# Mutating a helical minibinder against a Parcubacteria recombinase domain-containing protein

The starting design was a 72-residue, three-helix minibinder that lay against its target mainly through helix 1. The target was a recombinase domain-containing protein from the Parcubacteria group, possibly just one domain of it. Nothing was measured in a lab: all structures and mutation effects here are computer predictions.

Target: MYKKPKNDDKYQWTNHVVGKMLYYRISESLVKRVVRFPKRTETGVAPDTIACMQSTGSKNRPSEVWTMYQSIGEKKKKIISAWRYPGVSKVGEPIPIPEEILNELTEL

Starting binder: NKQEKKIFAGLAQLFFYFVMWKDIGDAEILEALKPALEKLLEEAEKSGSKYTKKVKKLLKKVEEAIEEAKAQ

Predicted starting complex, target first:
Amino acid sequence: MYKKPKNDDKYQWTNHVVGKMLYYRISESLVKRVVRFPKRTETGVAPDTIACMQSTGSKNRPSEVWTMYQSIGEKKKKIISAWRYPGVSKVGEPIPIPEEILNELTEL
Amino acid sequence: NKQEKKIFAGLAQLFFYFVMWKDIGDAEILEALKPALEKLLEEAEKSGSKYTKKVKKLLKKVEEAIEEAKAQ
């Protein structure tokens, strides 16, 4: 069971991201590593939002861990979502959307 | 086809931001989504896209969320 992350002067954790961390089994330390040392970073549509990732898995079964955050001032990041993508996303293509979000879109 | 894929990619991205708006905690995010959706709707209508109805539905939901945020 993952402990709920504590907010501090650098990180603010949303209820949404805590739920996604439990669902995708993404630890607080993993989220922080993705934010600090991203392999790929994309600017988001909403103001001051960043989506960033690291590669995970193996060469035979590649995957990615993604985190989306909003910058608040110069020091603080509001972590709004985190998810896993079972594959390799291409730079220059749109970021991979979480599967459950795409499923919700089909029902819209 | 390339145009349908582009419209869907835009729709999916804007929908992703919409489902997170309460966690972002700022109605100004919704107001940024509205003009982006209006532009996407124009493109979808011009091309006769099969996604036109979903774009309209999302735009309506964003407008309703803006009003909900103002009521709080």

On binder helix 1, F8, L11, F15, F16 and V19 covered a mostly hydrophobic stretch of the target around I97, P98, I101 and L105. Binder Y17 lay along the target's G44–A46 loop, and binder M20 reached target H16, M68 and I80. Helix 2 met target A46 and P47, while lysines on helix 3 reached the target's C-terminal end. Each mutant was built on, and compared with, the best design so far, called the incumbent.

## A32F

A32F, in binder helix 2, was expected to help and became the incumbent. The alanine already touched target P47, and phenylalanine kept that contact with a broader face. Aromatic rings stack well against proline, which may explain the gain. Binder Q13 also picked up target P94, I97 and a hydrogen bond to the I95 backbone, while binder L14 left target V45.

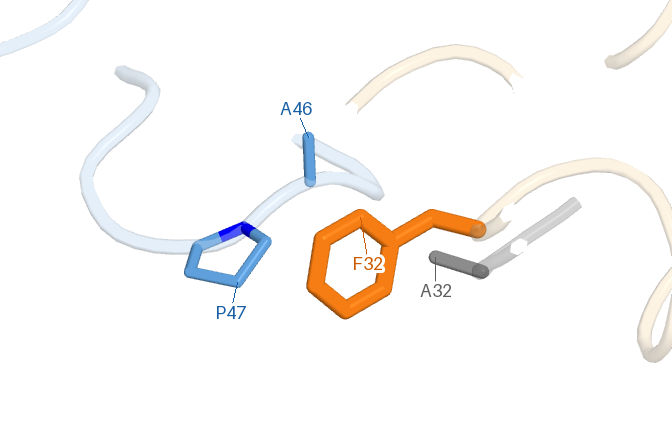
Binder A32F beside target A46 and P47, with the old side chain in gray, the new one in orange and target residues in blue. Dashes in these pictures mark polar contacts in a single prediction; some don't hold up in repeat predictions, and the text doesn't count them.

## A12I

With A12I in helix 1, predicted affinity fell. Alanine had only grazed target I97, L102 and L105, whereas isoleucine pressed against them. However, binder F8 lost target L105, and binder Q13 lost P94 and its hydrogen bond to I95. Binder Y17 gained contacts, but the branched side chain probably wedged the helix out of its better position.

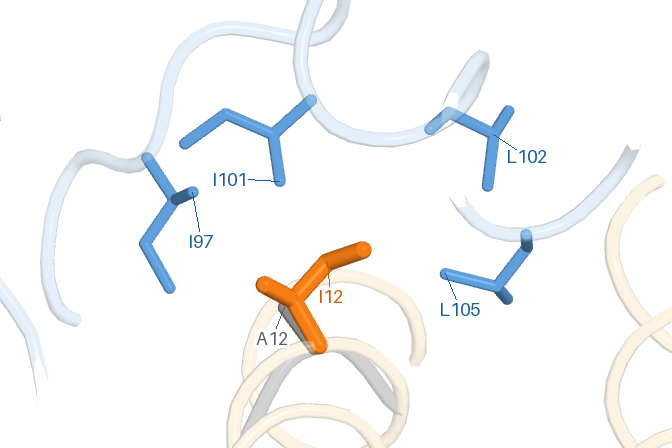
A12I near target I97, I101, L102 and L105, with the old binder laid onto the new pose.

## L58W

L58W in helix 3 was expected to hurt badly. The leucine had made only glancing contact with target L108, and the mutant could not be placed reliably on the target. Tryptophan may have been too bulky for the binder's own helix packing, but there were no dependable contacts to check that against.

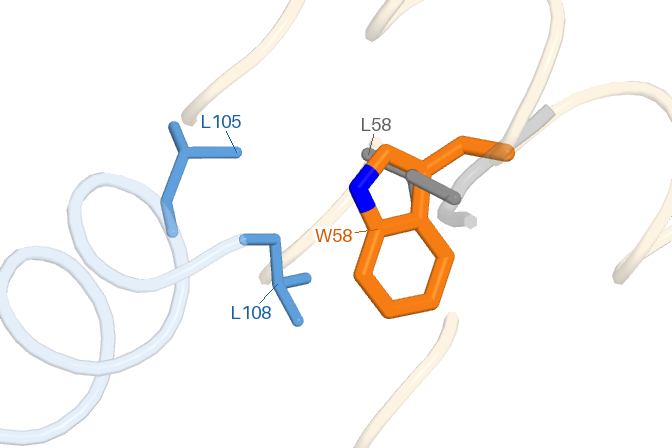
L58W with target L105 and L108.

## D23N/L58V

Predicted affinity dropped sharply for D23N/L58V. Binder D23, in the loop after helix 1, had hydrogen-bonded to target H16, which the neutral asparagine merely brushed. Valine at binder position 58 stayed at the fringe of target L105 and L108. Either the lost polar contact or a poorer helix former in helix 3 could have been responsible.

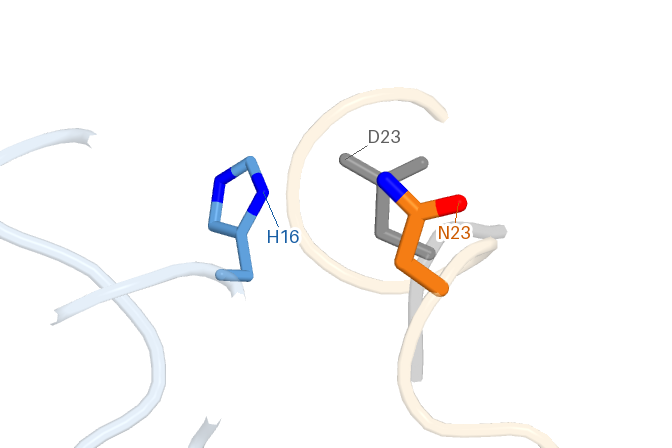
D23N beside target H16.

## K54Q

K54Q left predicted affinity essentially unchanged, so the incumbent stayed. The helix 3 lysine had hydrogen-bonded to the backbone of target L105, T106 and L108, and glutamine retained only the L105 bond. Those extra bonds, probably exposed to competing water, seemed to be worth little.

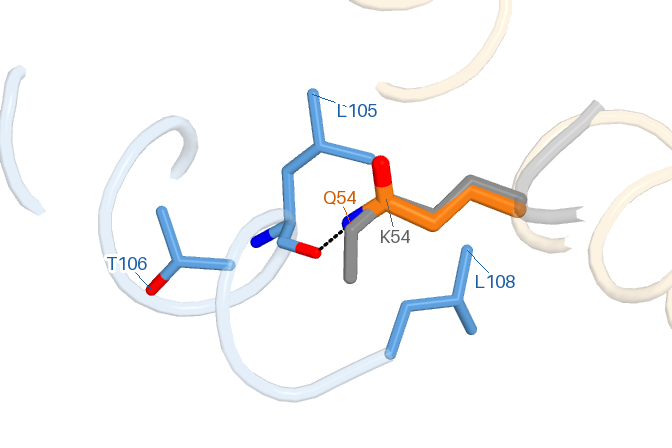
K54Q with target L105, T106 and L108.

## F15R/L33F

F15R/L33F was expected to hurt a great deal, and no trustworthy complex emerged. Binder F15 had covered target I101, E104, L105 and L108, while L33 in helix 2 scarcely reached target V45. Putting a charge on that largely greasy patch is a plausible cause, although the extra bulk at position 33 cannot be excluded.

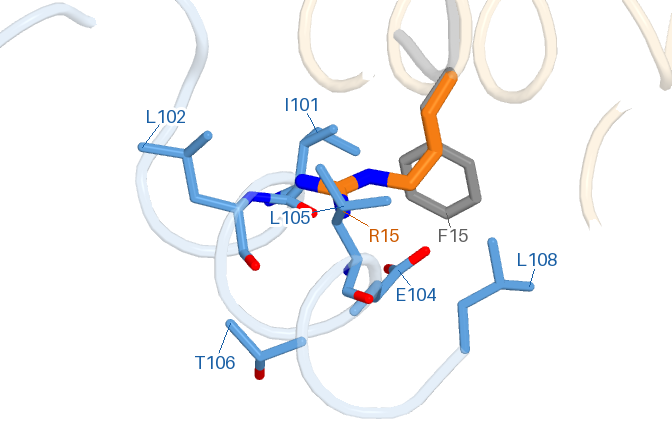
F15R near target I101, L102 and E104–T106, plus L108, with the mutant laid onto the earlier design's pose.

## F15M/Y17W

For F15M/Y17W, both in helix 1, predicted affinity fell. Methionine held on to target I101, E104 and L105 but lost L108. Tryptophan kept the tyrosine's partners, target G44, V45 and M68, and added T49. Binder M20 also lost target H16. A flexible chain replacing a flat ring, or a larger ring crowding the loop, could each explain the decline.

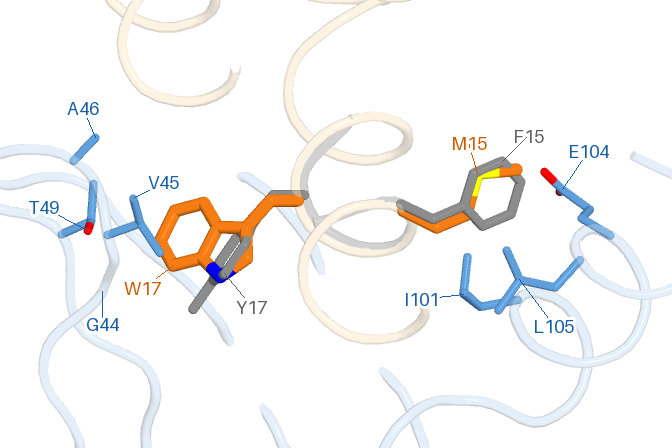
Y17W and F15M with target G44, V45, A46, T49, I101, E104 and L105.

## Q13W

Q13W, also in helix 1, was expected to hurt. Glutamine had touched target P94 and I97 and hydrogen-bonded to the I95 backbone. Tryptophan gave up P94 and that bond, lying against M68, I95 and I97 instead. Further along, binder M20 lost target S81 and binder W21 lost I80, suggesting that the large ring shifted the helix.

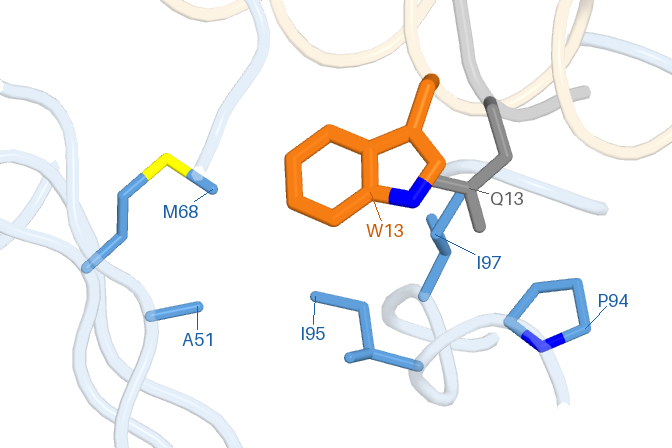
Q13W among target A51, M68, P94, I95 and I97.

## F8Y/W21F

Predicted affinity rose with F8Y/W21F, which joined A32F in the incumbent. Tyrosine at binder position 8 touched target L105, just as phenylalanine had. Near the other end of helix 1, the smaller ring at position 21 kept target A46 and I80 and traded T49 for V45. Binder I29 gained target A46, while binder M20 lost H16 and I80. A closer fit against the target's V45–A46 loop is plausible, but neither mutation was tested alone.

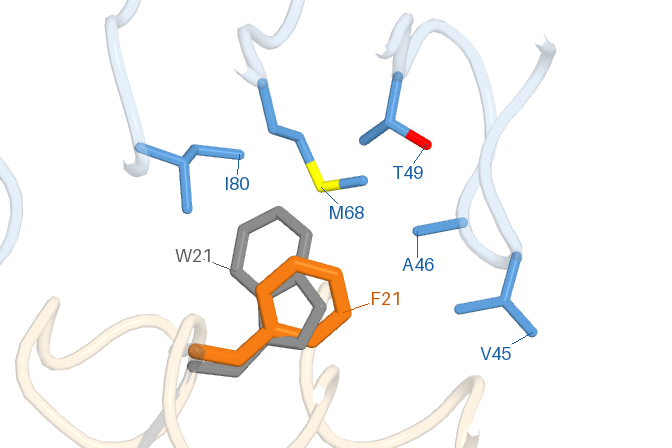
W21F with target V45, A46, T49, M68 and I80.

## M20F

M20F in helix 1 was expected to hurt severely. Methionine had rested against target M68 and S81, whereas phenylalanine met H16, S81 and W83. Binder I29 and F32 both came away from target A46. The rigid ring probably fitted poorly in a space that a flexible chain could follow.

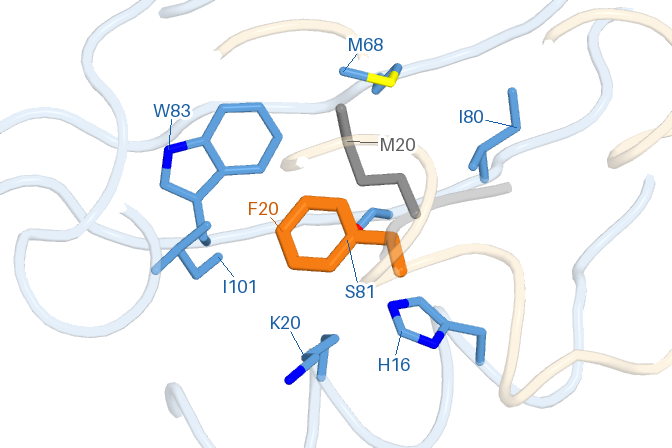
M20F among target H16, K20, M68, I80, S81, W83 and I101.

## I24L

I24L, in the loop after helix 1, raised predicted affinity and was carried forward. Isoleucine had only skimmed target K78, while leucine settled against T14 and I80. Moving the branch point away from the backbone apparently let the side chain reach that surface. Binder D23 lost its hydrogen bond to target H16, so that bond was not essential in this design.

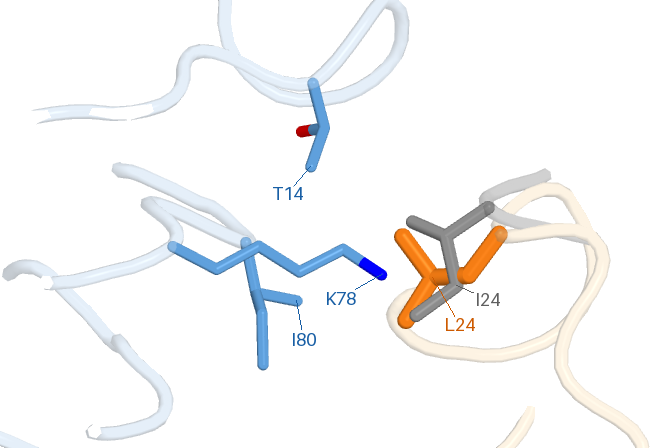
I24L with target T14, K78 and I80.

## M20F with L24 in place

On the new incumbent, M20F again sent predicted affinity steeply down. This time the ring kept target M68 and S81 and added H16 and W83. Binder D23 regained its hydrogen bond to target H16, while binder Q13 lost I97. The extra contacts did not make a better interface, which again suggested a poor shape match.

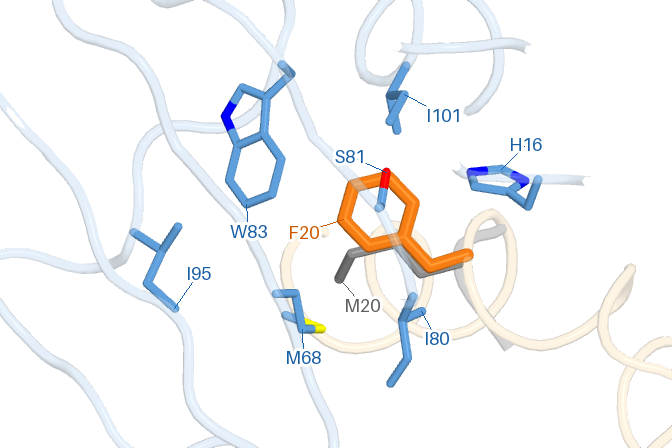
M20F with target H16, M68, I80, S81, W83, I95 and I101.

## Q13T

Q13T was expected to make no real difference and was not kept. Threonine lost the hydrogen bond to target I95 and hardly reached P94 or I97, while binder L33 gained target V45. The glutamine's bond therefore looked dispensable, so the earlier trouble with tryptophan was more likely a matter of bulk.

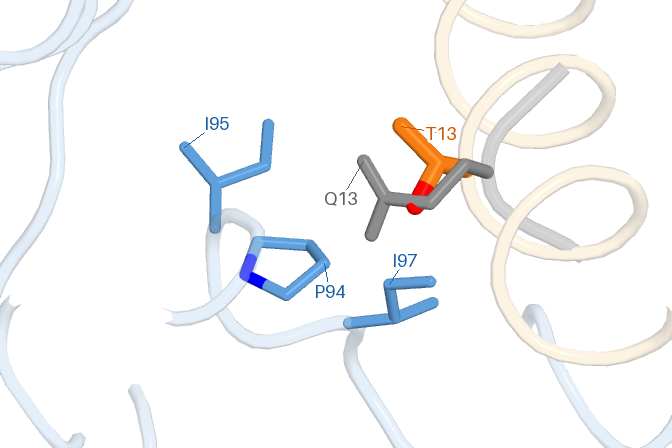
Q13T beside target P94, I95 and I97.

## I29V

Predicted affinity fell heavily with I29V in helix 2. Both side chains touched target A46, and the only contact lost was between binder F21 and target V45. That hardly explains so large an effect. The missing carbon may have been supporting F21 or the packing between the binder's helices.

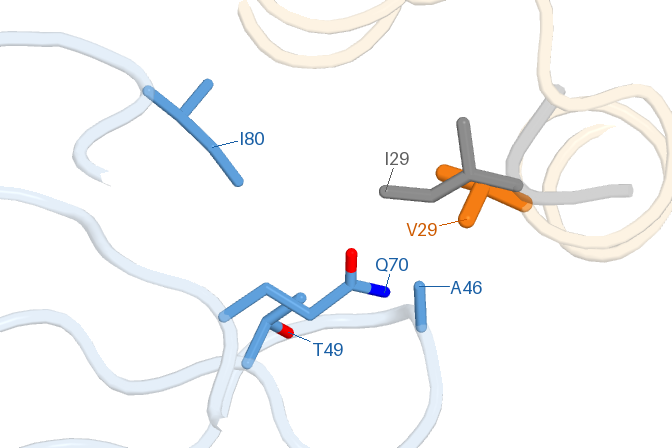
I29V with target A46, T49, Q70 and I80.

## Q13T/E28K

Q13T/E28K was expected to be very damaging. Threonine left the glutamine's site at target P94, I95 and I97, and only brushed V45. Neither glutamate nor lysine at position 28, in helix 2, made lasting contact with the target. Since Q13T alone had been neutral, E28K or the combination was implicated. The contacts do not show why, though the charge reversal might have been unfavorable near a lysine-rich target.

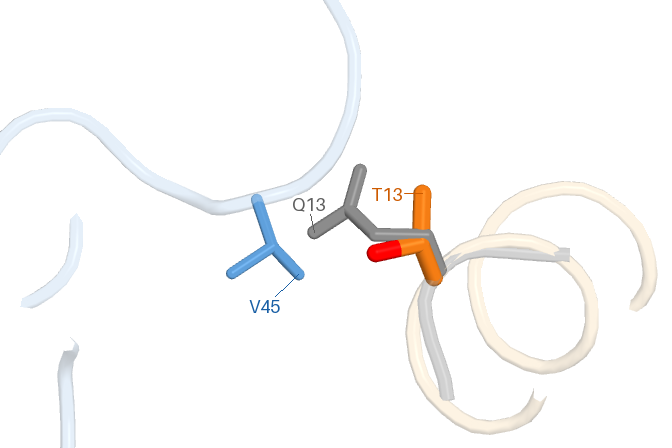
Q13T near target V45, with the old binder laid onto the new pose.

## F16H

Predicted affinity held roughly steady with F16H in helix 1, and the incumbent was retained. The new binder histidine kept target W83, I97, P98 and I101, losing only I95. A smaller, more polar ring could apparently fill this site, perhaps because it preserved the flat shape.

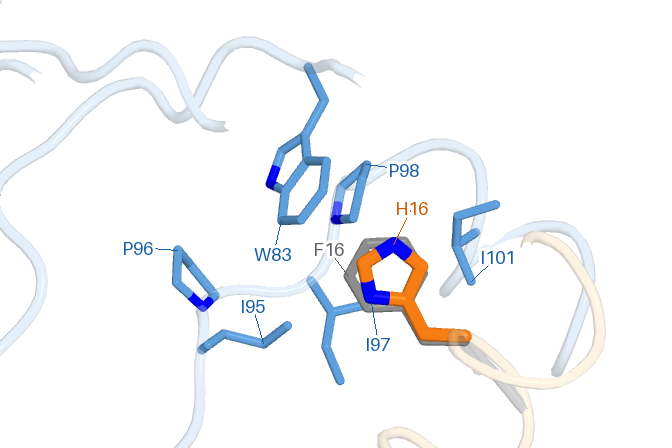
Binder F16H with target W83, I95, P96, I97, P98 and I101.

## M20F/E28K

M20F/E28K was expected to hurt greatly, and its position on the target could not be predicted with confidence. Binder M20 had touched target M68 and S81, while E28 had no stable partner there. M20F had already been very costly alone, so this mutant said little about E28K.

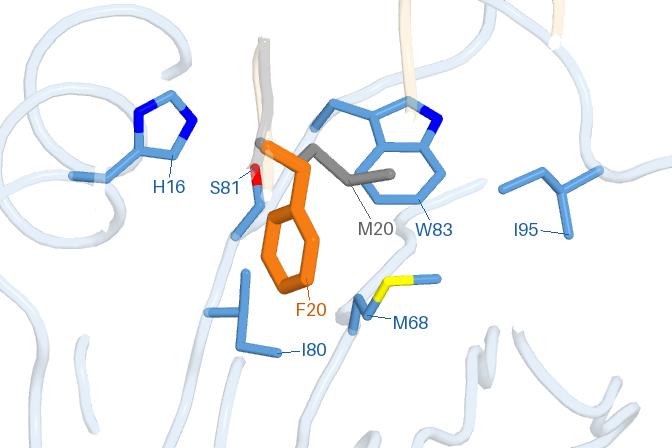
M20F near target H16, M68, I80, S81, W83 and I95, with the mutant laid onto the earlier design's pose.

## The resulting design

The best design was F8Y/W21F/I24L/A32F. Its predicted affinity was far above that of the start, and its interface was modelled with confidence.

Final binder: NKQEKKIYAGLAQLFFYFVMFKDLGDAEILEFLKPALEKLLEEAEKSGSKYTKKVKKLLKKVEEAIEEAKAQ

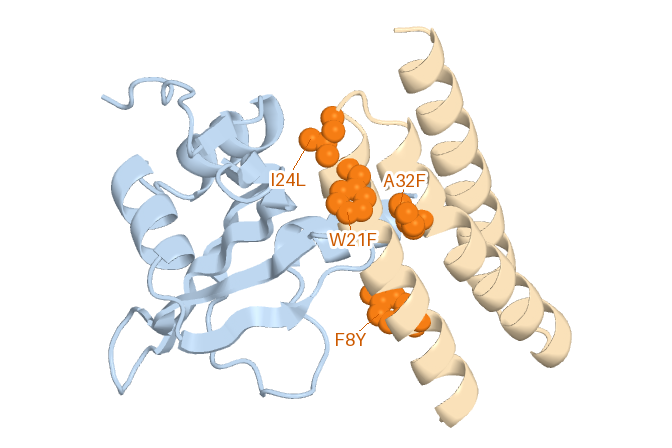
The whole final complex, with the target in pale blue, the binder in pale orange and the side chains that differ from the start as orange spheres.

## What this target wants from a binder

The predictions favored a mostly hydrophobic helix 1 spanning two areas of the target. In the first, binder Y8, L11 and F15 covered target L105, and a flat ring at binder position 16 sat against W83, I97, P98 and I101. Phenylalanine or histidine served at 16. Phenylalanine remained the safest choice at 15, although its replacements were tested only in pairs.

In the second area, around target G44–P47, M68 and I80, the favored binder residues were Y17, a flexible M20, F21, L24, I29 and an aromatic F32. Shape seemed to matter more than size here: leucine outdid isoleucine at 24, and trimming I29 to valine was very costly. The side-chain hydrogen bonds of binder Q13, D23 and K54 could each be lost or reduced without a predicted penalty in at least one mutant.

The predictions argued against added bulk at binder positions 12, 13, 20 and 58, even where it created new contacts. They also advised caution with E28K, which was tested only in pairs but showed that a residue with no steady target contact is not necessarily free to change.